# Shaping an antibody against a nucleoside 2-deoxyribosyltransferase

Our target is a nucleoside 2-deoxyribosyltransferase from a marine sediment metagenome, and the sequence we work with may be a single domain of it.

Target sequence: MKIYVAGKWEERKDVKFLQRQLILLGHEITKDWTVDEEGEAGYPVINVVEDMWGVKSTDIYVGLFLNNHNYKGALVELGGALASRKPCYIIGHAMDSCIFIRHPLVRQVATTGEFLNEMGKG

The site is built around two helical stretches. One presents Lys13, Asp14, Phe17 and Arg20, and the other Thr112, Gly113, Leu116 and Asn117. Nearby loops add Glu10, Glu11, Thr111 and the segment from Leu66 to His69.

The binder is an antibody Fv, with residues numbered sequentially along each chain. Residues marked VH or VL belong to the antibody, and all others to the target.

Starting design: VH: QVQLQQSGAELVKPGASVKISCKASGVTFTSSYMNWVKQRPGKGLEWIGQINPYNGNTNYNGKFKGKATLTADKSSSTAYMQLSSLSSEDSAVYFCARPGFLASNQIFEYWGQGTSVTVSS VL: DIQMTQTTSSLSASLGDRVTISCRASQDIYGFLNWYQQKPDGTVKLLIYYAEELQSGVPSRFSGSGSGTDYSLTISNLEQEDIATYFCQQMSDSVLTFGGGTKLEIK

Every structure and binding effect we discuss is computed, and nothing has been measured. A script picks the mutations, and we compare each variant with the best design so far, which we call the reference.

## 1. VL position 92

We begin in CDR-L3, with threonine in place of VL Ser92. The serine makes backbone-mediated hydrogen bonds with Thr111 and Gly113.

Predicted affinity is lower, and we keep the starting design. The model cannot place this variant with confidence, so we have no new contacts to read. Threonine adds only a methyl group, but a branch so near the backbone may be awkward where the two chains approach closely.

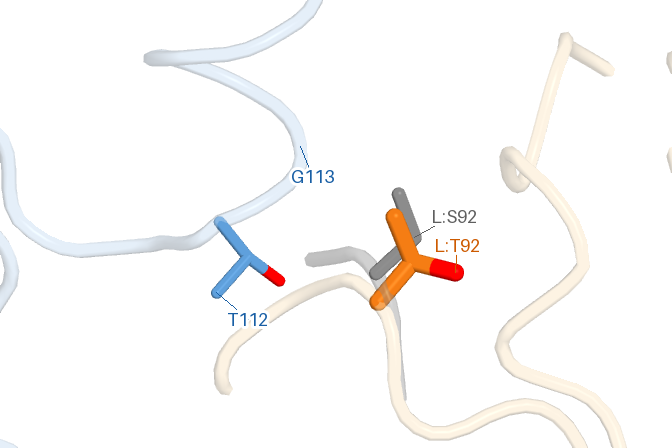
Threonine in place of VL Ser92 near Thr112 and Gly113, with the old side chain gray, the new one orange and target residues blue. These views use one predicted model apiece and draw its polar contacts as dashes; the discussion ignores those that don't recur across predictions.

## 2. VH position 101 with VL positions 32 and 92

Here we have tyrosine in place of VH Phe101, isoleucine in place of VL Phe32, and again threonine in place of VL Ser92. In CDR-H3, VH Phe101 has no consistent contact, while VL Phe32 in CDR-L1 lies against Phe17, Thr112 and Leu116.

The combination has much lower predicted affinity, and we discard it. Again there is no reliable pose. The threonine is unfavorable alone, and giving up an aromatic ring beside Phe17 may add to the cost, but we cannot separate the three effects.

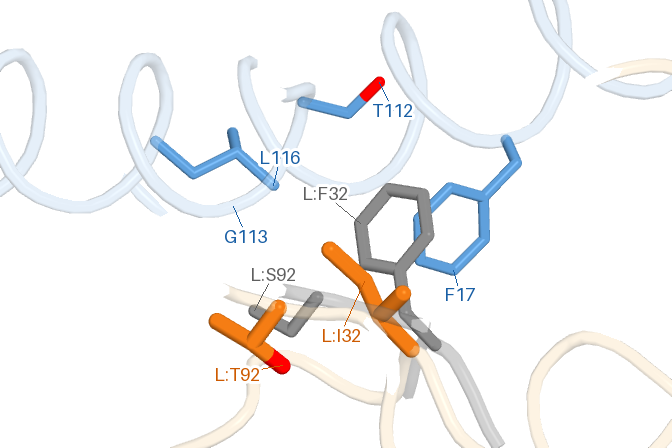
Isoleucine in place of VL Phe32 and threonine in place of VL Ser92, with Phe17, Thr112, Gly113 and Leu116.

## 3. VH position 103

Now consider histidine in place of VH Ala103, a CDR-H3 residue that only grazes Asp14 and Asn67.

This time predicted affinity is higher, and the variant becomes the reference. The histidine rests against Asp14 and hydrogen bonds to it. Its ring offers both reach and a donor for the carboxylate, neither of which alanine's methyl group supplies, and that probably explains the gain.

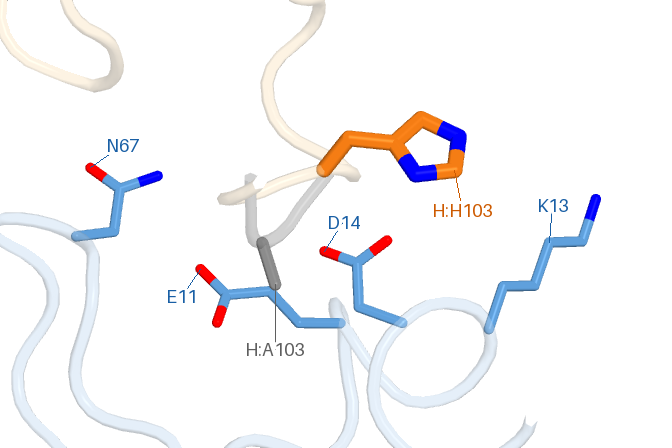
Histidine in place of VH Ala103, among Glu11, Lys13, Asp14 and Asn67.

## 4. VH position 52

In CDR-H2, we try phenylalanine in place of VH Asn52. In the starting model, this asparagine sits against Asn68 and shares a hydrogen bond with it.

Predicted affinity is far lower, so the asparagine stays. No dependable pose emerges. Two amides can pair neatly, whereas a phenyl ring cannot make that bond and may be too bulky for this spot.

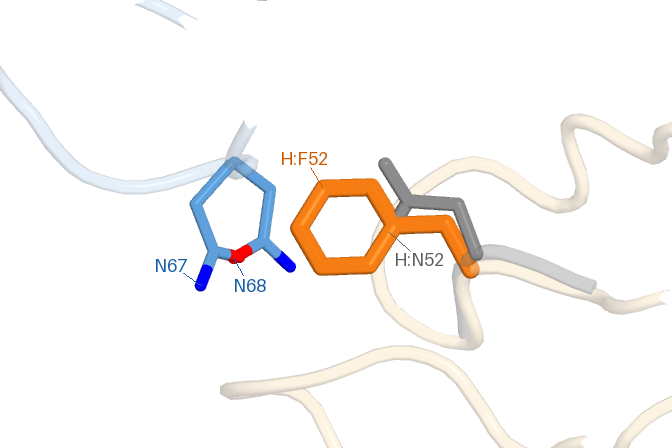
Phenylalanine in place of VH Asn52, overlaid on the earlier design's pose beside Asn67 and Asn68.

## 5. VL position 31

Back in CDR-L1, we put aspartate in place of VL Gly31, which just brushes Phe17.

The result is a much lower predicted affinity, and we retain glycine. With the pose uncertain, we can only suggest reasons. A carboxylate is a poor neighbor for a nonpolar ring, and the loop may need glycine's small size or backbone freedom. Notice that a residue with little contact is not necessarily free to change.

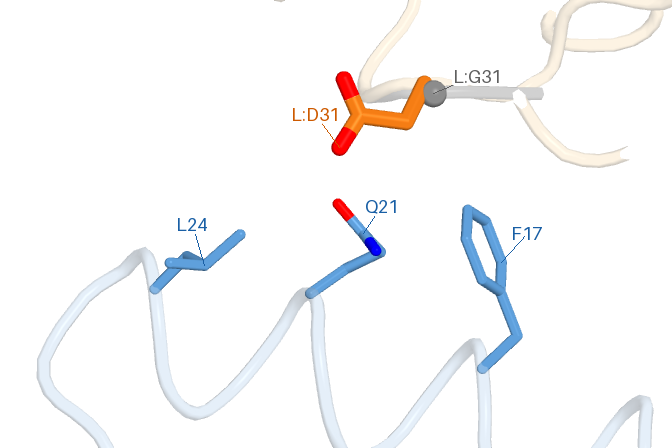
Aspartate in place of VL Gly31, overlaid on the earlier design's pose near Phe17, Gln21 and Leu24.

## 6. VH positions 101, 102 and 105

This variant has three CDR-H3 mutations: tyrosine in place of VH Phe101, lysine in place of VH Leu102, and serine in place of VH Asn105. In the current reference, the phenylalanine skims Glu10 and His69, the leucine leans on Glu10, and the asparagine lightly touches Asp14, Leu66 and Thr112.

Together they give a higher predicted affinity, and all three go into the new reference. VH Tyr101 makes a backbone-mediated hydrogen bond with His69. VH Lys102 only grazes Glu10, Glu11 and Asp14, and VH Ser105 only Asp14. The new bond may help, as may removing a greasy leucine from an acidic patch, but we cannot credit any single mutation.

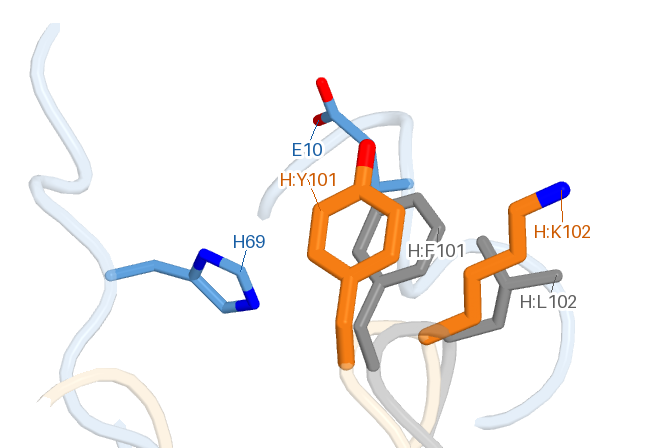
Tyrosine in place of VH Phe101 and lysine in place of VH Leu102, with Glu10 and His69.

## 7. VH position 104

Within the same loop, take phenylalanine in place of VH Ser104. The serine hydrogen bonds to Asp14 through both backbone and side chain, and it nestles against Leu66.

Predicted affinity comes out far lower, and the reference stands. The model finds no convincing placement. Losing the hydroxyl removes a partner for Asp14, and the large ring probably crowds a space suited to serine.

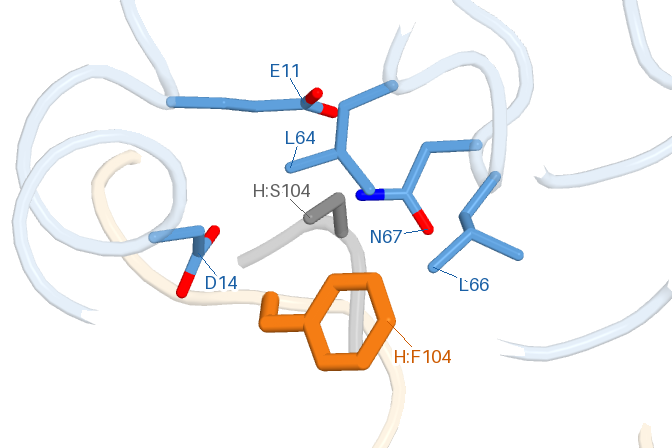
Phenylalanine in place of VH Ser104, surrounded by Glu11, Asp14, Leu64, Leu66 and Asn67.

## 8. VL position 32

Next is tyrosine in place of VL Phe32, whose ring contacts Phe17, Thr112 and Leu116.

We get a higher predicted affinity and adopt this variant as the reference. The tyrosine still lies against Phe17 and Thr112, though Leu116 is no longer a clear contact and no new hydrogen bond appears. Keeping the ring presumably preserves the fit, but the contacts do not explain the improvement.

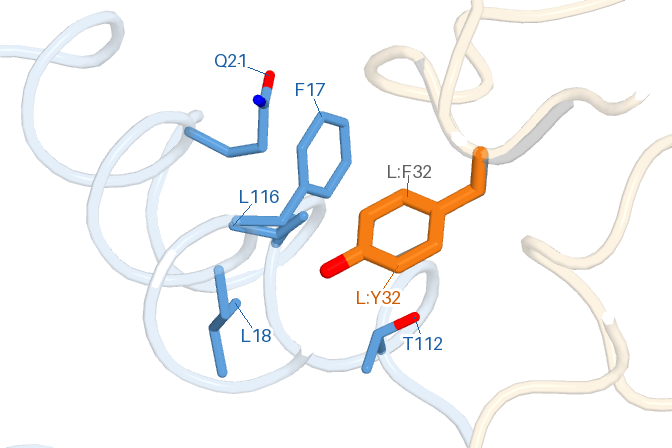
Tyrosine in place of VL Phe32, with Phe17, Leu18, Gln21, Thr112 and Leu116.

## 9. VH position 54

We return to CDR-H2 for isoleucine in place of VH Tyr54, which rests against His69.

With this mutation predicted affinity is lower, so we keep the tyrosine. The isoleucine contacts Asn68 instead of His69. A flat aromatic ring probably complements the histidine in a way that a shorter, branched side chain cannot.

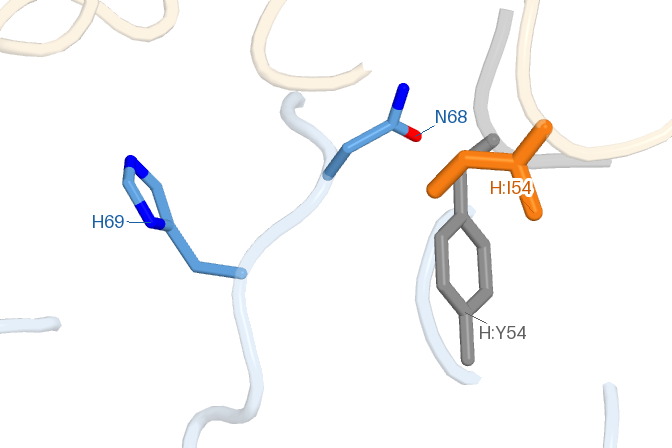
Isoleucine in place of VH Tyr54, beside Asn68 and His69.

## 10. VH position 102, glycine

What happens with glycine in place of VH Lys102? The lysine makes only glancing contact with Glu10, Glu11 and Asp14.

Predicted affinity is essentially unchanged, and the reference keeps its lysine. Glycine grazes the same three residues. Since the whole side chain can go without a clear cost, its positive charge seems to contribute little, despite the acidic neighbors.

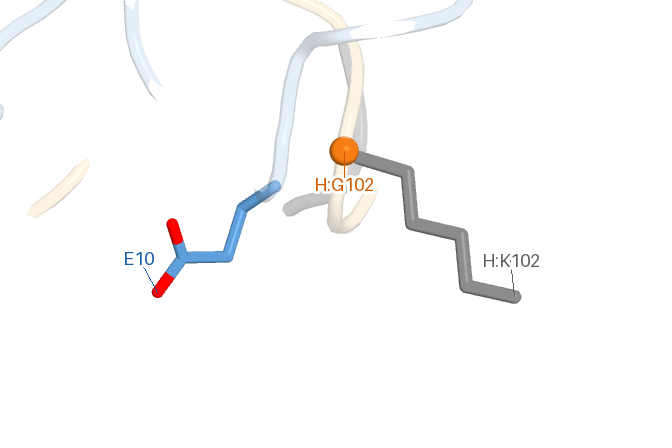
Glycine in place of VH Lys102, near Glu10.

## 11. VH position 102, arginine

At the same position we try arginine in place of VH Lys102, again starting from those faint contacts with the acidic patch.

We see about the same predicted affinity, and lysine remains. The arginine comes close to Arg12, a like charge, with no clear penalty. Taken with the glycine result, this suggests that the interface depends little on this side chain.

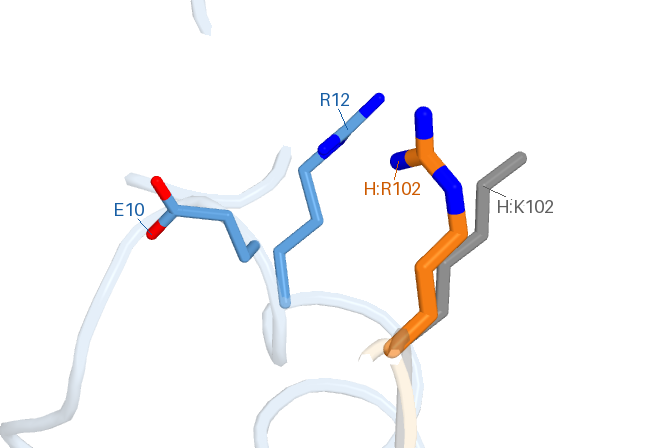
Arginine in place of VH Lys102, with Glu10 and Arg12.

## 12. VL position 30

In CDR-L1, we put serine in place of VL Tyr30. The tyrosine covers Leu116 and Asn117 and hydrogen bonds to Asn117.

Predicted affinity is much lower, and we set the variant aside. The serine makes only marginal contact with Phe17, Gln21 and Leu116, so a hydroxyl without the ring seems insufficient.

The other chain's contacts change too. VH His103 and VH Ser104 lose side-chain hydrogen bonds to Asp14, and VH Ser104 loses its contact with Glu11. VH Tyr33 now meets Asn68 and VH Ser105 bonds to the Leu66 backbone, but these gains do not compensate. The tyrosine may therefore help position the whole Fv.

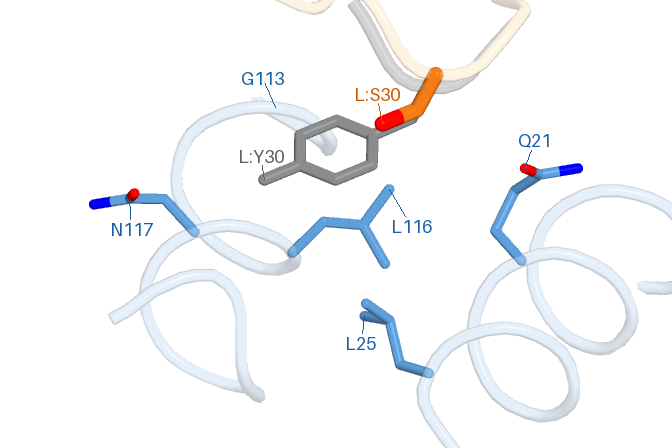
Serine in place of VL Tyr30, with Gln21, Leu25, Gly113, Leu116 and Asn117.

## 13. VH position 32

In CDR-H1, we have leucine in place of VH Ser32, which makes slight contact with Asn67.

Here predicted affinity is far lower, and the serine stays. The leucine does sit more fully against Asn67, so contacts alone do not account for the loss. It may cover a polar amide without offering a hydrogen bond, or disturb its own loop.

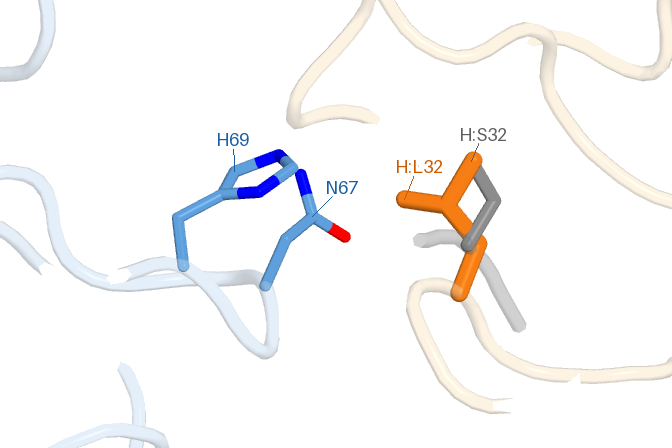
Leucine in place of VH Ser32, near Asn67 and His69.

## 14. VL position 32

Consider glutamate in place of VL Tyr32, the ring lying against Phe17 and Thr112.

This variant has much lower predicted affinity, so we retain tyrosine. The glutamate touches both residues and even adds a hydrogen bond to the Gly113 backbone. That bond probably cannot repay the loss of the ring and the cost of stripping water from a charge beside Phe17.

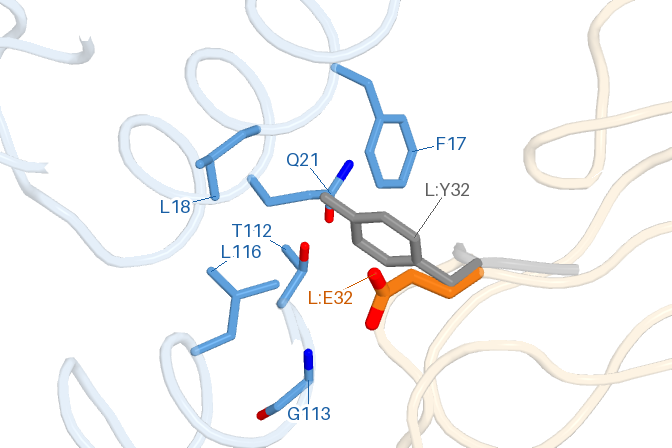
Glutamate in place of VL Tyr32, among Phe17, Leu18, Gln21, Thr112, Gly113 and Leu116.

## 15. VL position 52

In CDR-L2, we try threonine in place of VL Glu52, which forms a salt bridge with Arg20.

Predicted affinity is little changed, and the reference stands. The threonine has no lasting contact with the target, and VH Ser104 also loses its contact with Glu11. The salt bridge seems to be worth little, perhaps because water competes for both charges.

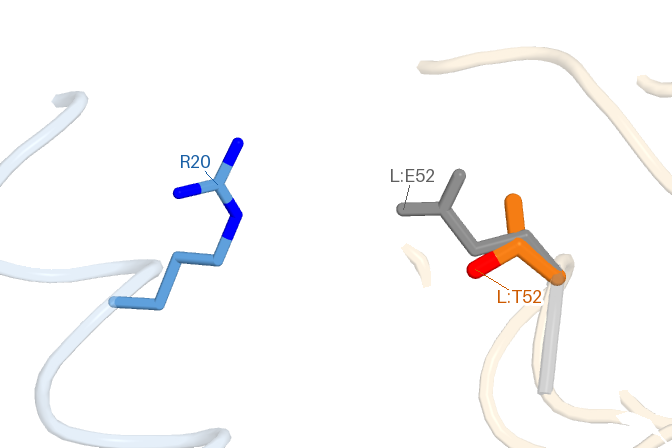
Threonine in place of VL Glu52, near Arg20.

## What the predictions favor

The best design is variant 8, which carries VH Tyr101, Lys102, His103 and Ser105 together with VL Tyr32. Its predicted affinity is far higher than that of the starting design, and its interface is modelled with confidence.

Final design: VH: QVQLQQSGAELVKPGASVKISCKASGVTFTSSYMNWVKQRPGKGLEWIGQINPYNGNTNYNGKFKGKATLTADKSSSTAYMQLSSLSSEDSAVYFCARPGYKHSSQIFEYWGQGTSVTVSS VL: DIQMTQTTSSLSASLGDRVTISCRASQDIYGYLNWYQQKPDGTVKLLIYYAEELQSGVPSRFSGSGSGTDYSLTISNLEQEDIATYFCQQMSDSVLTFGGGTKLEIK

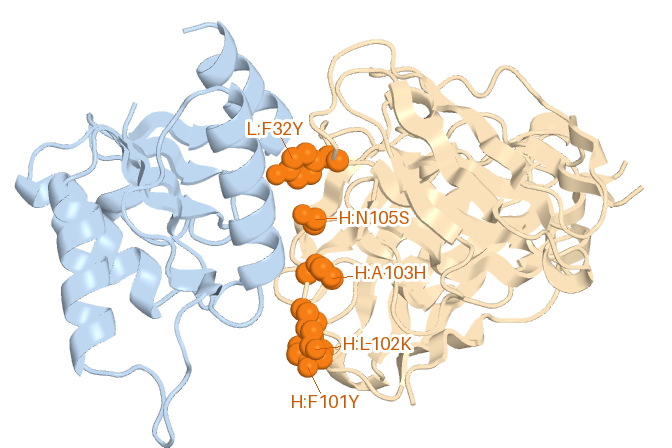
The final complex, with the target pale blue, the binder pale orange and side chains that differ from the start as orange spheres.

The predictions favor hydrogen-bond donors around Asp14. VH His103 supplies one while also resting on Lys13, the small VH Ser104 supplies more, and VL Tyr50, never varied here, bonds to Asp14 while lying against Phe17.

They also favor aromatic rings, with tyrosine the best of those tried: VL Tyr30 on Leu116 and Asn117, VL Tyr32 on Phe17 and Thr112, and VH Tyr54 on His69. Serine suits VL position 92, at the backbone-mediated bonds to Thr111 and Gly113. By contrast, the charge at VH position 102 and the salt bridge from VL Glu52 appear dispensable.

They disfavor acidic residues beside Phe17 at VL positions 31 and 32, branching at VL position 92, and bulky nonpolar side chains at VH positions 32, 52 and 104. Against this target, an added contact seems to help only when its size and chemistry suit the surface it meets.